# Reading a Nanobody Interface on an SPF27 Family Protein

The target is a pre-mRNA-splicing factor SPF27 family protein from Alkalimarinus; the sequence shown may be only one domain of it. The binder is a nanobody, a single antibody domain that usually grips its target with three loops, CDR1, CDR2 and CDR3. Structures and outcomes alike are computed: a structure prediction model judges each change in binding, and no laboratory has tested one.

Target sequence: MTTLHDELKSVSDAIKQQRDEINLQLHLAKGEVKDDLEDLEEKWRQLMDKMSEISQEAESAGRDILESAKELGTQIKEGYERIKAKI

Starting binder: QVQLQESGGGLVQPGGSLRLSCAASGFTFSSYRMRWYRQAPGEEREFVAFISSSGRRTNYADSVKGRFTISRDNGKNTLYLQMNSLKPEDTAVYFCVAGLGFEPRSWGQGTQVTVSS

A model of the two together, with the target as the first chain:
């Protein structure tokens, strides 16, 4: 049986691959792209916090955290797609 | 040698407003991402707000969206939190937090905000 943590980890692993690929190309980013990366990195940090939190919660509270995390993950993925389109 | 000093906390009635300040020194403030966290008694520290190094991007916890505004003045090395429509559940010690990368690394000592009738 897949735990809520395992579901969230699956979401974060897919995003991590995209994050790692883009970060290799953008280590010297400036201006608007730098601002976008800082924003996405903060959203990524918030996703990691939800991952830690979900491990400590009862099933029902954990499901709410998971749904919030999936929504945040979508925002991050779309953000990286937008950055990719600009470079 | 990151130094962060919060101020502006106090006692306020529900519905009131406060503006917190965080004076920063010992580092290049404009290169650092800044955050506010808060901690109520007996609870873990909770993310409140984020602002990018340039100040052009912000992010808020759901519980404070629409009521709190984070800002920074890179010329004065100061971070701000404008808190409006305050509620008793906003009662906490508020911390100014600095980080060069995505992780928060350096914490101020905190300023107490108490919202009570």
């Amino acid at each position: 049986m897949t735990t809520l943590h395992d579901e969230l980890k699956s979401v974060s692993d897919a995003i991590k691959q995209q994050r790692d690929e883009i970060n290799l190309q953008l280590h010297l980013a400036k201006g608007e792209v730098k601002d976008d990366l800082e924003d996405l990195e903060e959203k990524w940090r918030q996703l990691m916090d939800k991952m830690s939190e979900i491990s400590q919660e009862a099933e029902s509270a954990g499901r709410d955290i998971l749904e919030s995390a999936k929504e945040l993950g979508t925002q991050i993925k779309e953000g990286y797609e937008r950055i990719k389109a600009k470079i | 040698q990151v130094q962060l000093q919060e101020s502006g906390g106090g006692l306020v009635q529900p519905g009131g407003s406060l503006r917190l300040s965080c004076a920063a020194s010992g580092f290049t403030f404009s290169s650092y991402r800044m955050r506010w966290y808060r901690q109520a008694p007996g609870e873990e520290r909770e993310f409140v707000a984020f602002i990018s190094s340039s100040g052009r991007r912000t992010n808020y916890a759901d519980s404070v969206k629409g009521r709190f505004t984070i800002s920074r003045d890179n010329g004065k090395n100061t971070l701000y939190l404008q808190m409006n429509s305050l509620k008793p559940e906003d009662t906490a010690v508020y911390f100014c937090v600095a980080g060069l990368g995505f992780e928060p690394r350096s914490w101020g000592q905190g300023t107490q905000v108490t919202v009570s009738s």

Both chains are numbered sequentially from their first residue, so antibody numbering schemes do not apply.

## The target's acidic helix and the binder's CDR1 and CDR2

The target's site is mostly helical and rich in negative charge: E32, D35, D36, E38, D39, E41 and E42. K34 and R45 add positive charge, while L26 and L37 offer greasy surface. In the starting pose, binder residues R35, R56 and R57 form salt bridges with this acidic stretch, F50 packs against it, and several small polar residues hydrogen-bond to it. This design is the first current lead.

The first candidate carries one replacement in CDR2, S54G. S54 hydrogen-bonds to target D35. Does the S54G variant bind the target more tightly than the current lead does?

Result: No, it is predicted to bind less tightly, and the lead stays. The model finds no placement it trusts for G54. Glycine has no side chain to replace serine's hydrogen bond, which probably matters here.

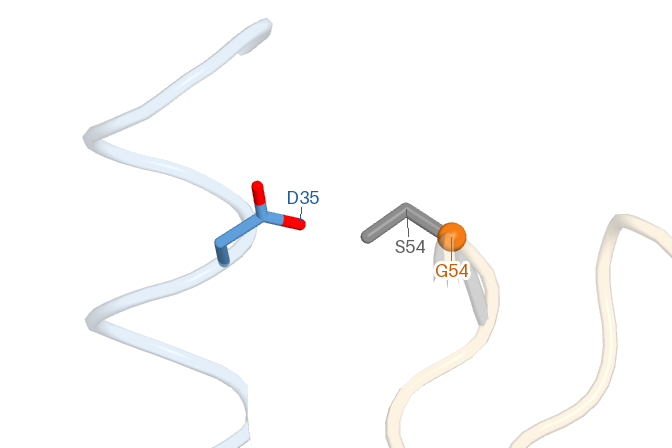
Close-up of S54G laid onto the earlier design's pose, with the old side chain gray, the new one orange and target residue D35 blue. Here and below, any dashes link polar atoms that lie close in one sampled model; a bond that most other predictions lack is treated as absent in the text.

The next candidate joins R35H in CDR1 to F102K in CDR3. R35 forms a salt bridge with target E42, though it also sits near the like-charged R45. F102 packs on target W44 and R45. Is the R35H + F102K variant predicted to strengthen or weaken binding to the target?

Result: Predicted to weaken it, so neither replacement is kept. Neither new residue is placed with confidence. A likely problem is that K102 swaps an aromatic ring for a positive charge near R45, but the pair cannot be separated.

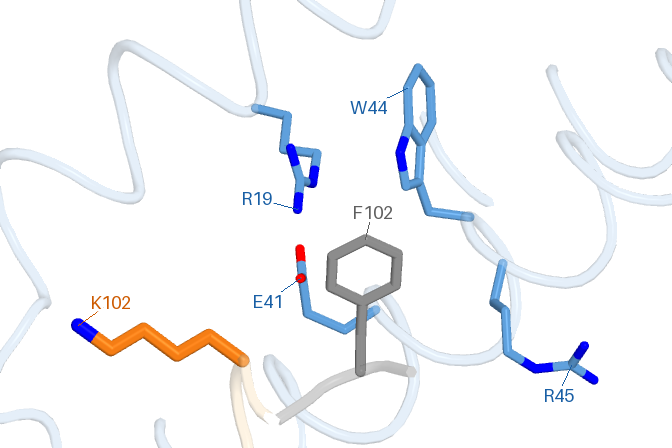
Close-up of F102K laid onto the earlier design's pose, with target residues R19, E41, W44 and R45.

Now four replacements arrive together: R35Y + F50Y + S52R + S54Y. Besides R35's salt bridge with E42 and S54's hydrogen bond to D35, the lead has F50 packing on target E38 and E42, and S52 packing on E38. Would this combination make the nanobody a weaker binder of the target?

Result: Yes, a weaker binder by prediction, and the lead is unchanged. None of the four gets a reliable position. Y35 lacks the positive charge that R35 offers E42, a plausible part of the loss, though any of the others could contribute.

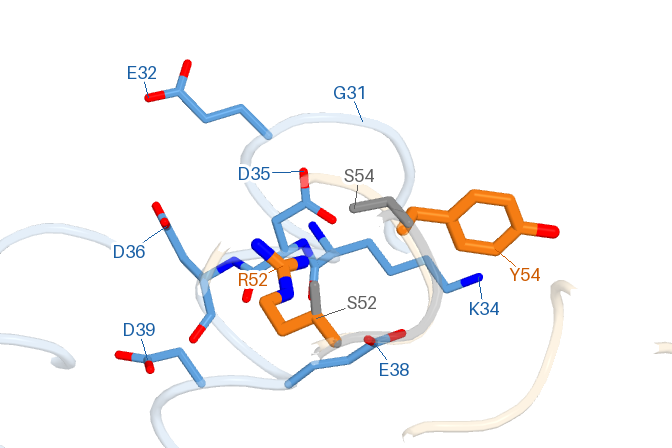
Close-up of S52R and S54Y laid onto the earlier design's pose, with target residues including D35, D36, E38 and D39.

The following candidate is R35K + F50H + T58R + N59Y. T58 only grazes target D39, whereas N59 hydrogen-bonds to D39 and packs on E42. R35 and F50 have the roles already described. What does this set do to the strength of the complex?

Result: It weakens it, according to the prediction, and nothing is carried forward. The new side chains have no dependable pose. Histidine is smaller and more polar than phenylalanine, so poorer packing at position 50 may be one cause; the set does not isolate it.

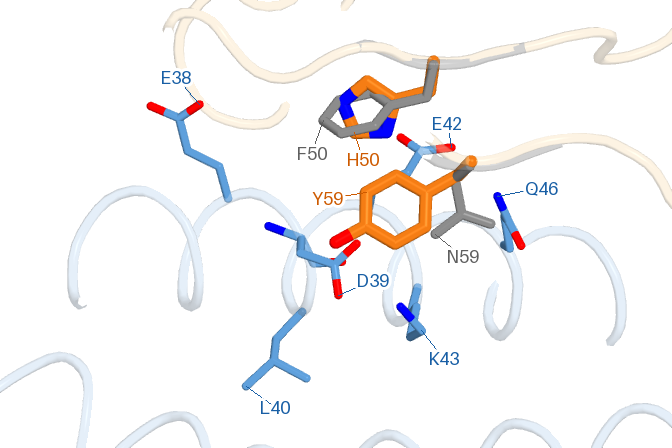
Close-up of N59Y and F50H laid onto the earlier design's pose, with target residues including E38, D39 and E42.

The next set is R35W + S52D + S54D + F102Y. It replaces the salt bridge to E42, the packing on E38, the hydrogen bond to D35, and the ring against W44 and R45. For binding to the target, is this variant an upgrade or a downgrade?

Result: A downgrade, by prediction, and the lead stands. The model cannot settle any of the four residues. Two new aspartates facing an already acidic surface should be repelled, which may explain part of the loss.

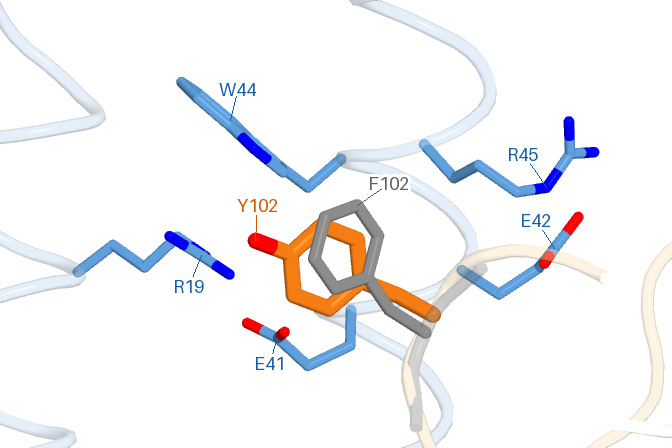
Close-up of F102Y laid onto the earlier design's pose, with target residues R19, E41, E42, W44 and R45.

## Position 33 and its neighbours

A single replacement in CDR1 comes next: R33F. R33 packs on target E38, with no salt bridge in the modelled pose. Does R33F strengthen the binding of the binder to the target?

Result: Yes, it is predicted to strengthen binding, and by a large margin. F33 joins the current lead. The new ring packs on both E38 and E41. Nearby, R35 now also packs on R45, and N59 hydrogen-bonds to E42 instead of D39; Y37 loses its hydrogen bond to R45, and R56 its packing on D35. The broader packing by F33 may help, although the contacts alone hardly explain so large a gain.

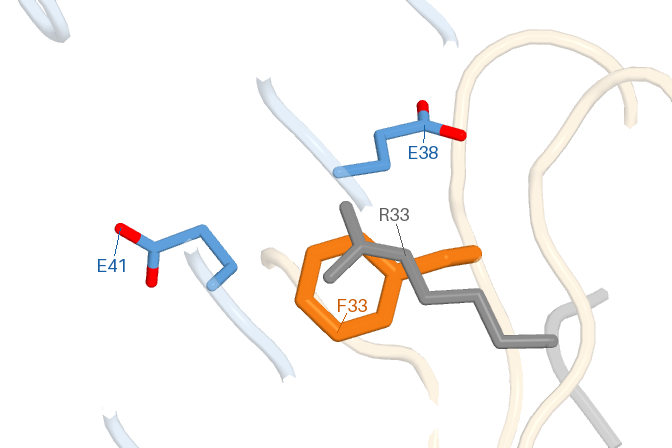
Close-up of R33F with target residues E38 and E41.

The next candidate is F33Y + R35K + S53P + N59D. F33 packs on E38 and E41, R35 bridges to E42, and N59 hydrogen-bonds to and packs on E42. S53 hydrogen-bonds to E38 through both its backbone and its side chain. Does this variant bind the target more tightly than the current lead does?

Result: No, far less tightly, the model predicts, so the lead is kept. No trustworthy arrangement emerges for the new residues. D59 would place a negative charge near E42, a likely cost, but four changes share the blame.

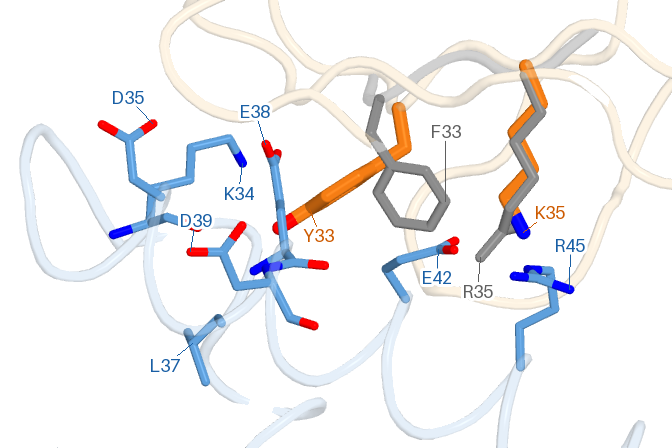
Close-up of F33Y and R35K laid onto the earlier design's pose, with target residues including E38, E42 and R45.

F33V + F50P replaces two aromatic residues, one packing on E38 and E41, the other on E38 and E42. Is this variant predicted to strengthen or weaken binding to the target?

Result: Predicted to weaken it greatly; both phenylalanines stay. Neither V33 nor P50 is confidently placed. Both are smaller and lack a ring, so lost packing surface is a reasonable explanation for the pair.

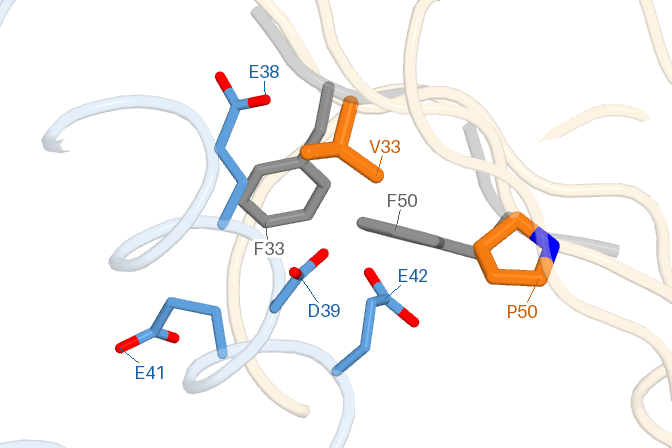
Close-up of F33V and F50P with target residues E38, D39, E41 and E42.

## The CDR3 tip near L26

G101Y puts a large aromatic side chain where the lead has none. G101 makes no steady contact with the target. Would this replacement make the nanobody a weaker binder?

Result: Not weaker, just equivalent in predicted strength. G101 remains in the lead. Y101 packs on target L26, and binder R105 gains a salt bridge with E41 while coming close to the like-charged R19. Why these new contacts bring no predicted gain is unclear.

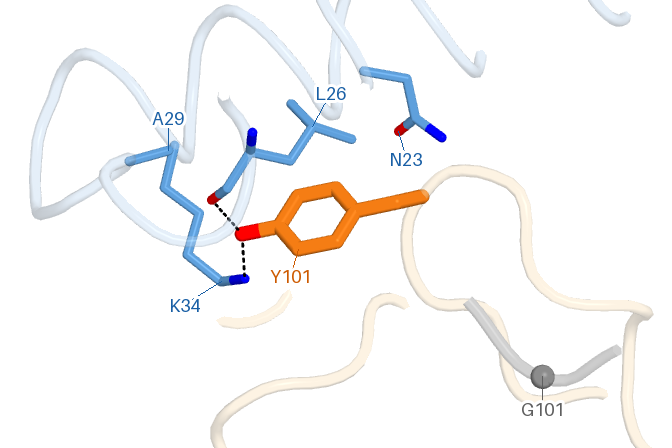
Close-up of G101Y, with the old binder laid onto the new pose and target residues N23, L26, A29 and K34.

## CDR2 across the acidic surface, with CDR1 and CDR3 alongside

S54G returns, now in the lead that carries F33. S54 still hydrogen-bonds to target D35. What does the replacement do to the strength of the complex here?

Result: It is expected to weaken it, this time by a wide margin, so S54 stays. Again G54 has no confident position. The loss of a hydrogen-bonding side chain remains the simplest inference.

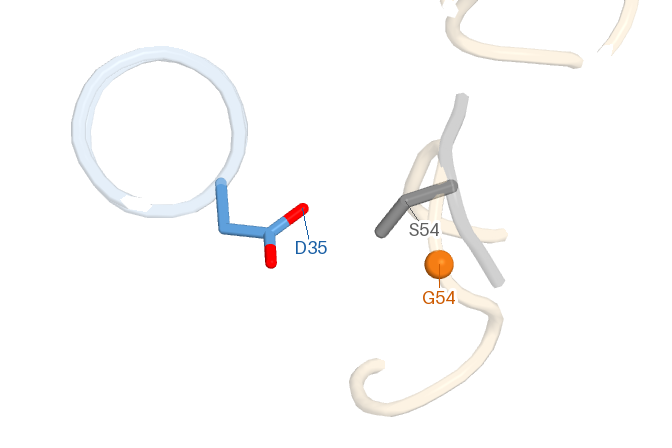
Close-up of S54G with target residue D35.

The next candidate is S31Q + F33K + N59Q + L100F. S31 lies at the edge of contact with K34 and E38, F33 packs on E38 and E41, N59 holds E42, and L100 packs on L26. Is this variant an upgrade or a downgrade for binding to the target?

Result: A downgrade, and a large one by prediction; the lead does not change. The model leaves all four new side chains unresolved. K33 has a charge suited to glutamates but no aromatic ring, so losing the ring may matter more, though the other changes cloud the reading.

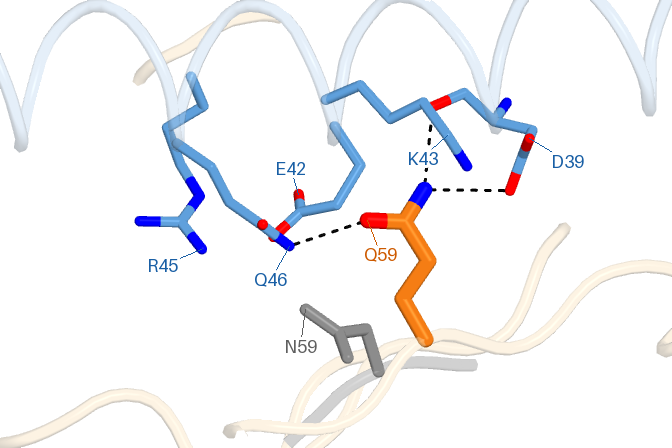
Close-up of N59Q with target residues D39, E42, K43, R45 and Q46.

S52Q + S53T + S54K + R57L rewrites much of CDR2. The three serines contact E38 or D35, and R57 packs on D35 and D39 while forming salt bridges with D36 and D39. Does this set strengthen the binding of the binder to the target?

Result: No, binding gets much weaker in the prediction, and the lead holds. No firm contacts can be assigned to the replacements. Leucine cannot offer R57's positive charge to the aspartates, a probable contributor among four.

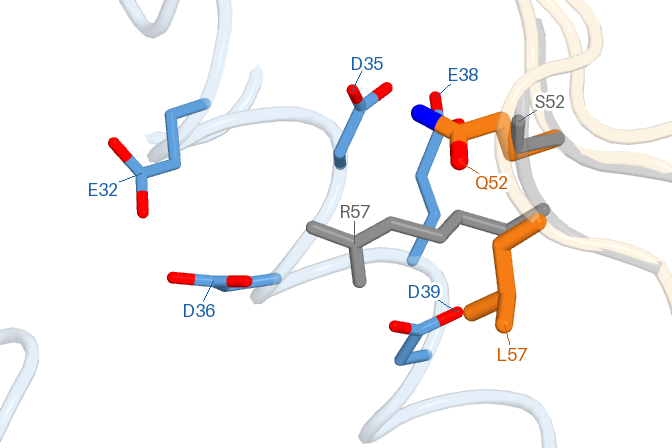
Close-up of R57L and S52Q laid onto the earlier design's pose, with target residues E32, D35, D36, E38 and D39.

Next comes R35H + F50K + S53A + N59K. The old residues provide the salt bridge to E42, the ring against E38 and E42, the paired hydrogen bonds to E38, and the polar contact with E42. Does this variant bind the target more tightly than the current lead does?

Result: No, the prediction is far less tight binding, and all four originals remain. The new residues lack a convincing pose. Alanine cannot make the side-chain hydrogen bond that S53 makes to E38, one likely loss among several possible ones.

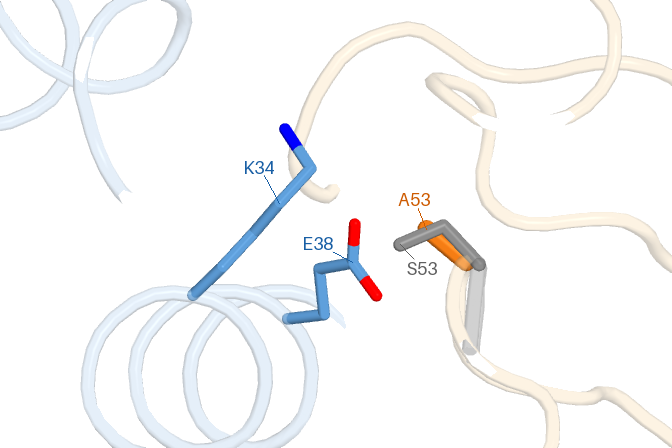
Close-up of S53A laid onto the earlier design's pose, with target residues K34 and E38.

F50W changes one aromatic residue into a larger one. F50 packs on target E38 and E42. Is the F50W variant predicted to strengthen or weaken binding to the target?

Result: Predicted to weaken it severely, and F50 stays. W50 has no reliable placement. Because this replacement stands alone, the predicted loss belongs to it; tryptophan's extra bulk may not fit here.

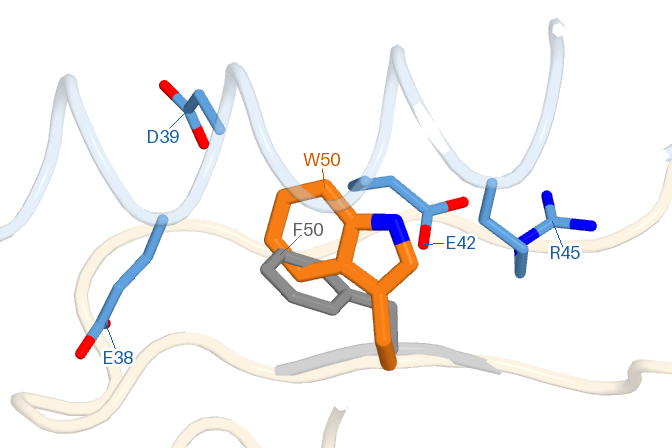
Close-up of F50W laid onto the earlier design's pose, with target residues E38, D39, E42 and R45.

The next set is F33N + R35H + R57N + L100G. It replaces the ring on E38 and E41, the salt bridge to E42, the arginine facing D35, D36 and D39, and the leucine on L26. Would these changes make the nanobody a weaker binder?

Result: Yes, a much weaker binder by prediction, so none is adopted. No dependable pose appears for any of them. N57 is neutral, so a lost charge attraction to the aspartates is a fair inference, though not an isolated one.

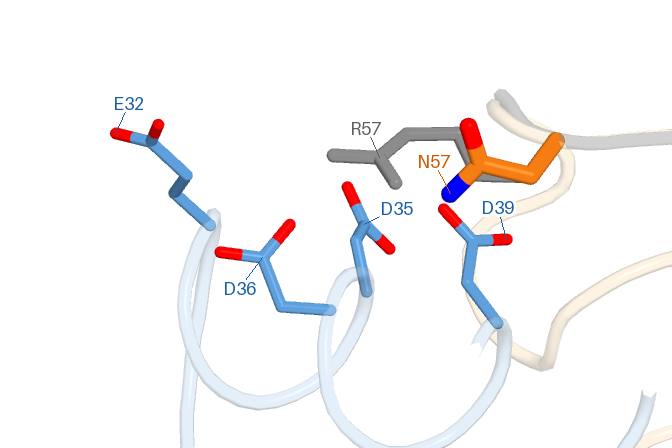
Close-up of R57N laid onto the earlier design's pose, with target residues E32, D35, D36 and D39.

## CDR3 and the loop tips

G101Y appears again, now paired with F102H. In the current lead, neither G101 nor F102 makes a steady target contact. What does the pair do to the strength of the complex?

Result: It is predicted to strengthen it, a plain gain, and both replacements enter the lead. Y101 packs on E41, while H102 still has no steady contact. G101Y alone gave no predicted gain, so the pairing seems to matter, but the contacts do not show how and F102H was not tried alone.

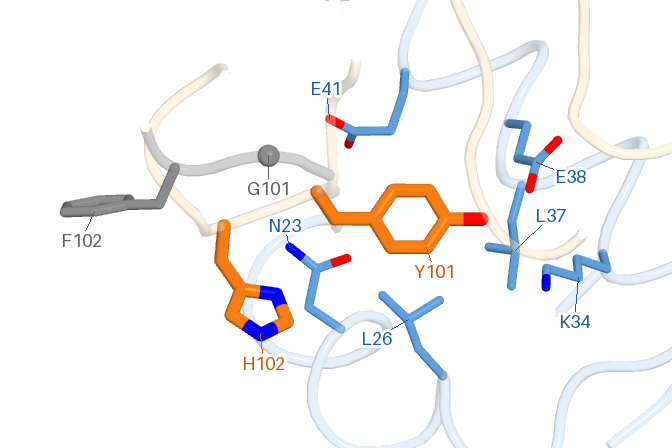
Close-up of G101Y and F102H, with the old binder laid onto the new pose and target residues including L26, L37, E38 and E41.

Another candidate spans all three loops: S31D + S54G + G99F + L100Y. S31 makes a backbone hydrogen bond to target K34, and S54 hydrogen-bonds to D35. G99 and L100 have no steady contact in this lead. For binding to the target, is the variant an upgrade or a downgrade?

Result: An upgrade, by prediction, of plain size; all four replacements are carried forward. D31 keeps the backbone hydrogen bond to K34, and G54 now makes one to D35 through its own backbone. S52 shifts from E38 to D35, F50 also packs on D39, and F99 and Y100 touch nothing steadily. D31's negative charge suits nearby K34, which may help, but no single replacement can claim the gain.

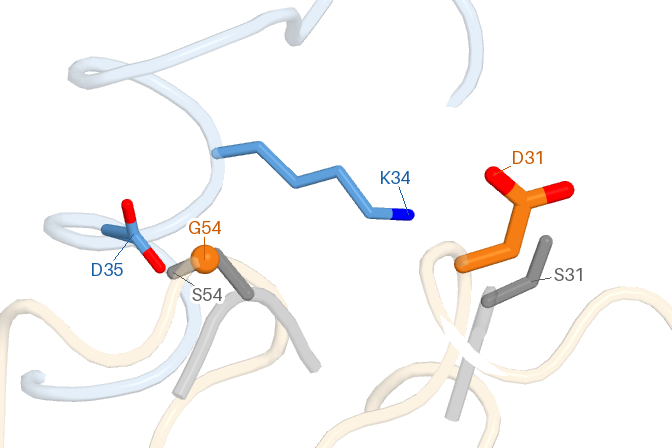
Close-up of S31D and S54G with target residues K34 and D35.

## The whole interface

The overall best is this last lead, which carries S31D, R33F, S54G, G99F, L100Y, G101Y and F102H. It is predicted to bind far better than the starting design, with moderate confidence in the modelled interface.

Final binder: QVQLQESGGGLVQPGGSLRLSCAASGFTFSDYFMRWYRQAPGEEREFVAFISSGGRRTNYADSVKGRFTISRDNGKNTLYLQMNSLKPEDTAVYFCVAFYYHEPRSWGQGTQVTVSS

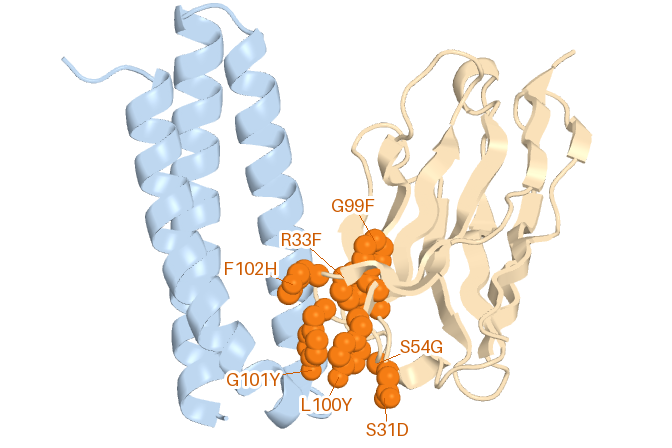
The whole final complex, with the target pale blue, the binder pale orange and the side chains that differ from the start as orange spheres.

## What this target wants from a binder

The predictions favor aromatic packing at binder positions 33 and 50. F33 packs on target E38 and E41, and F50 on E38, D39 and E42. Keep phenylalanine at 50: tryptophan alone is predicted to be costly, and every other substitute there sat in a losing set. At 33, phenylalanine clearly beats arginine in the prediction, while tyrosine, valine, lysine and asparagine failed only in company.

Positive charge suits positions 35, 56 and 57, where arginines meet E42, D35 and D36. No replacement at 35 or 57 was in a winning set, not even lysine at 35, but none was tested alone. Small polar residues fit at 52, 53 and 59, with the same caution. Avoid adding negative charge opposite the acidic helix.

Position 54 depends on context. Glycine alone is predicted to hurt, yet it is accepted alongside D31, F99 and Y100, where its backbone holds D35. In CDR3, Y101 is favored together with H102; in the final pose, Y101 packs on L26 and L37 and its side chain hydrogen-bonds to L26's backbone, while H102 packs on R19. The separate worth of D31, F99, Y100 and H102 remains open.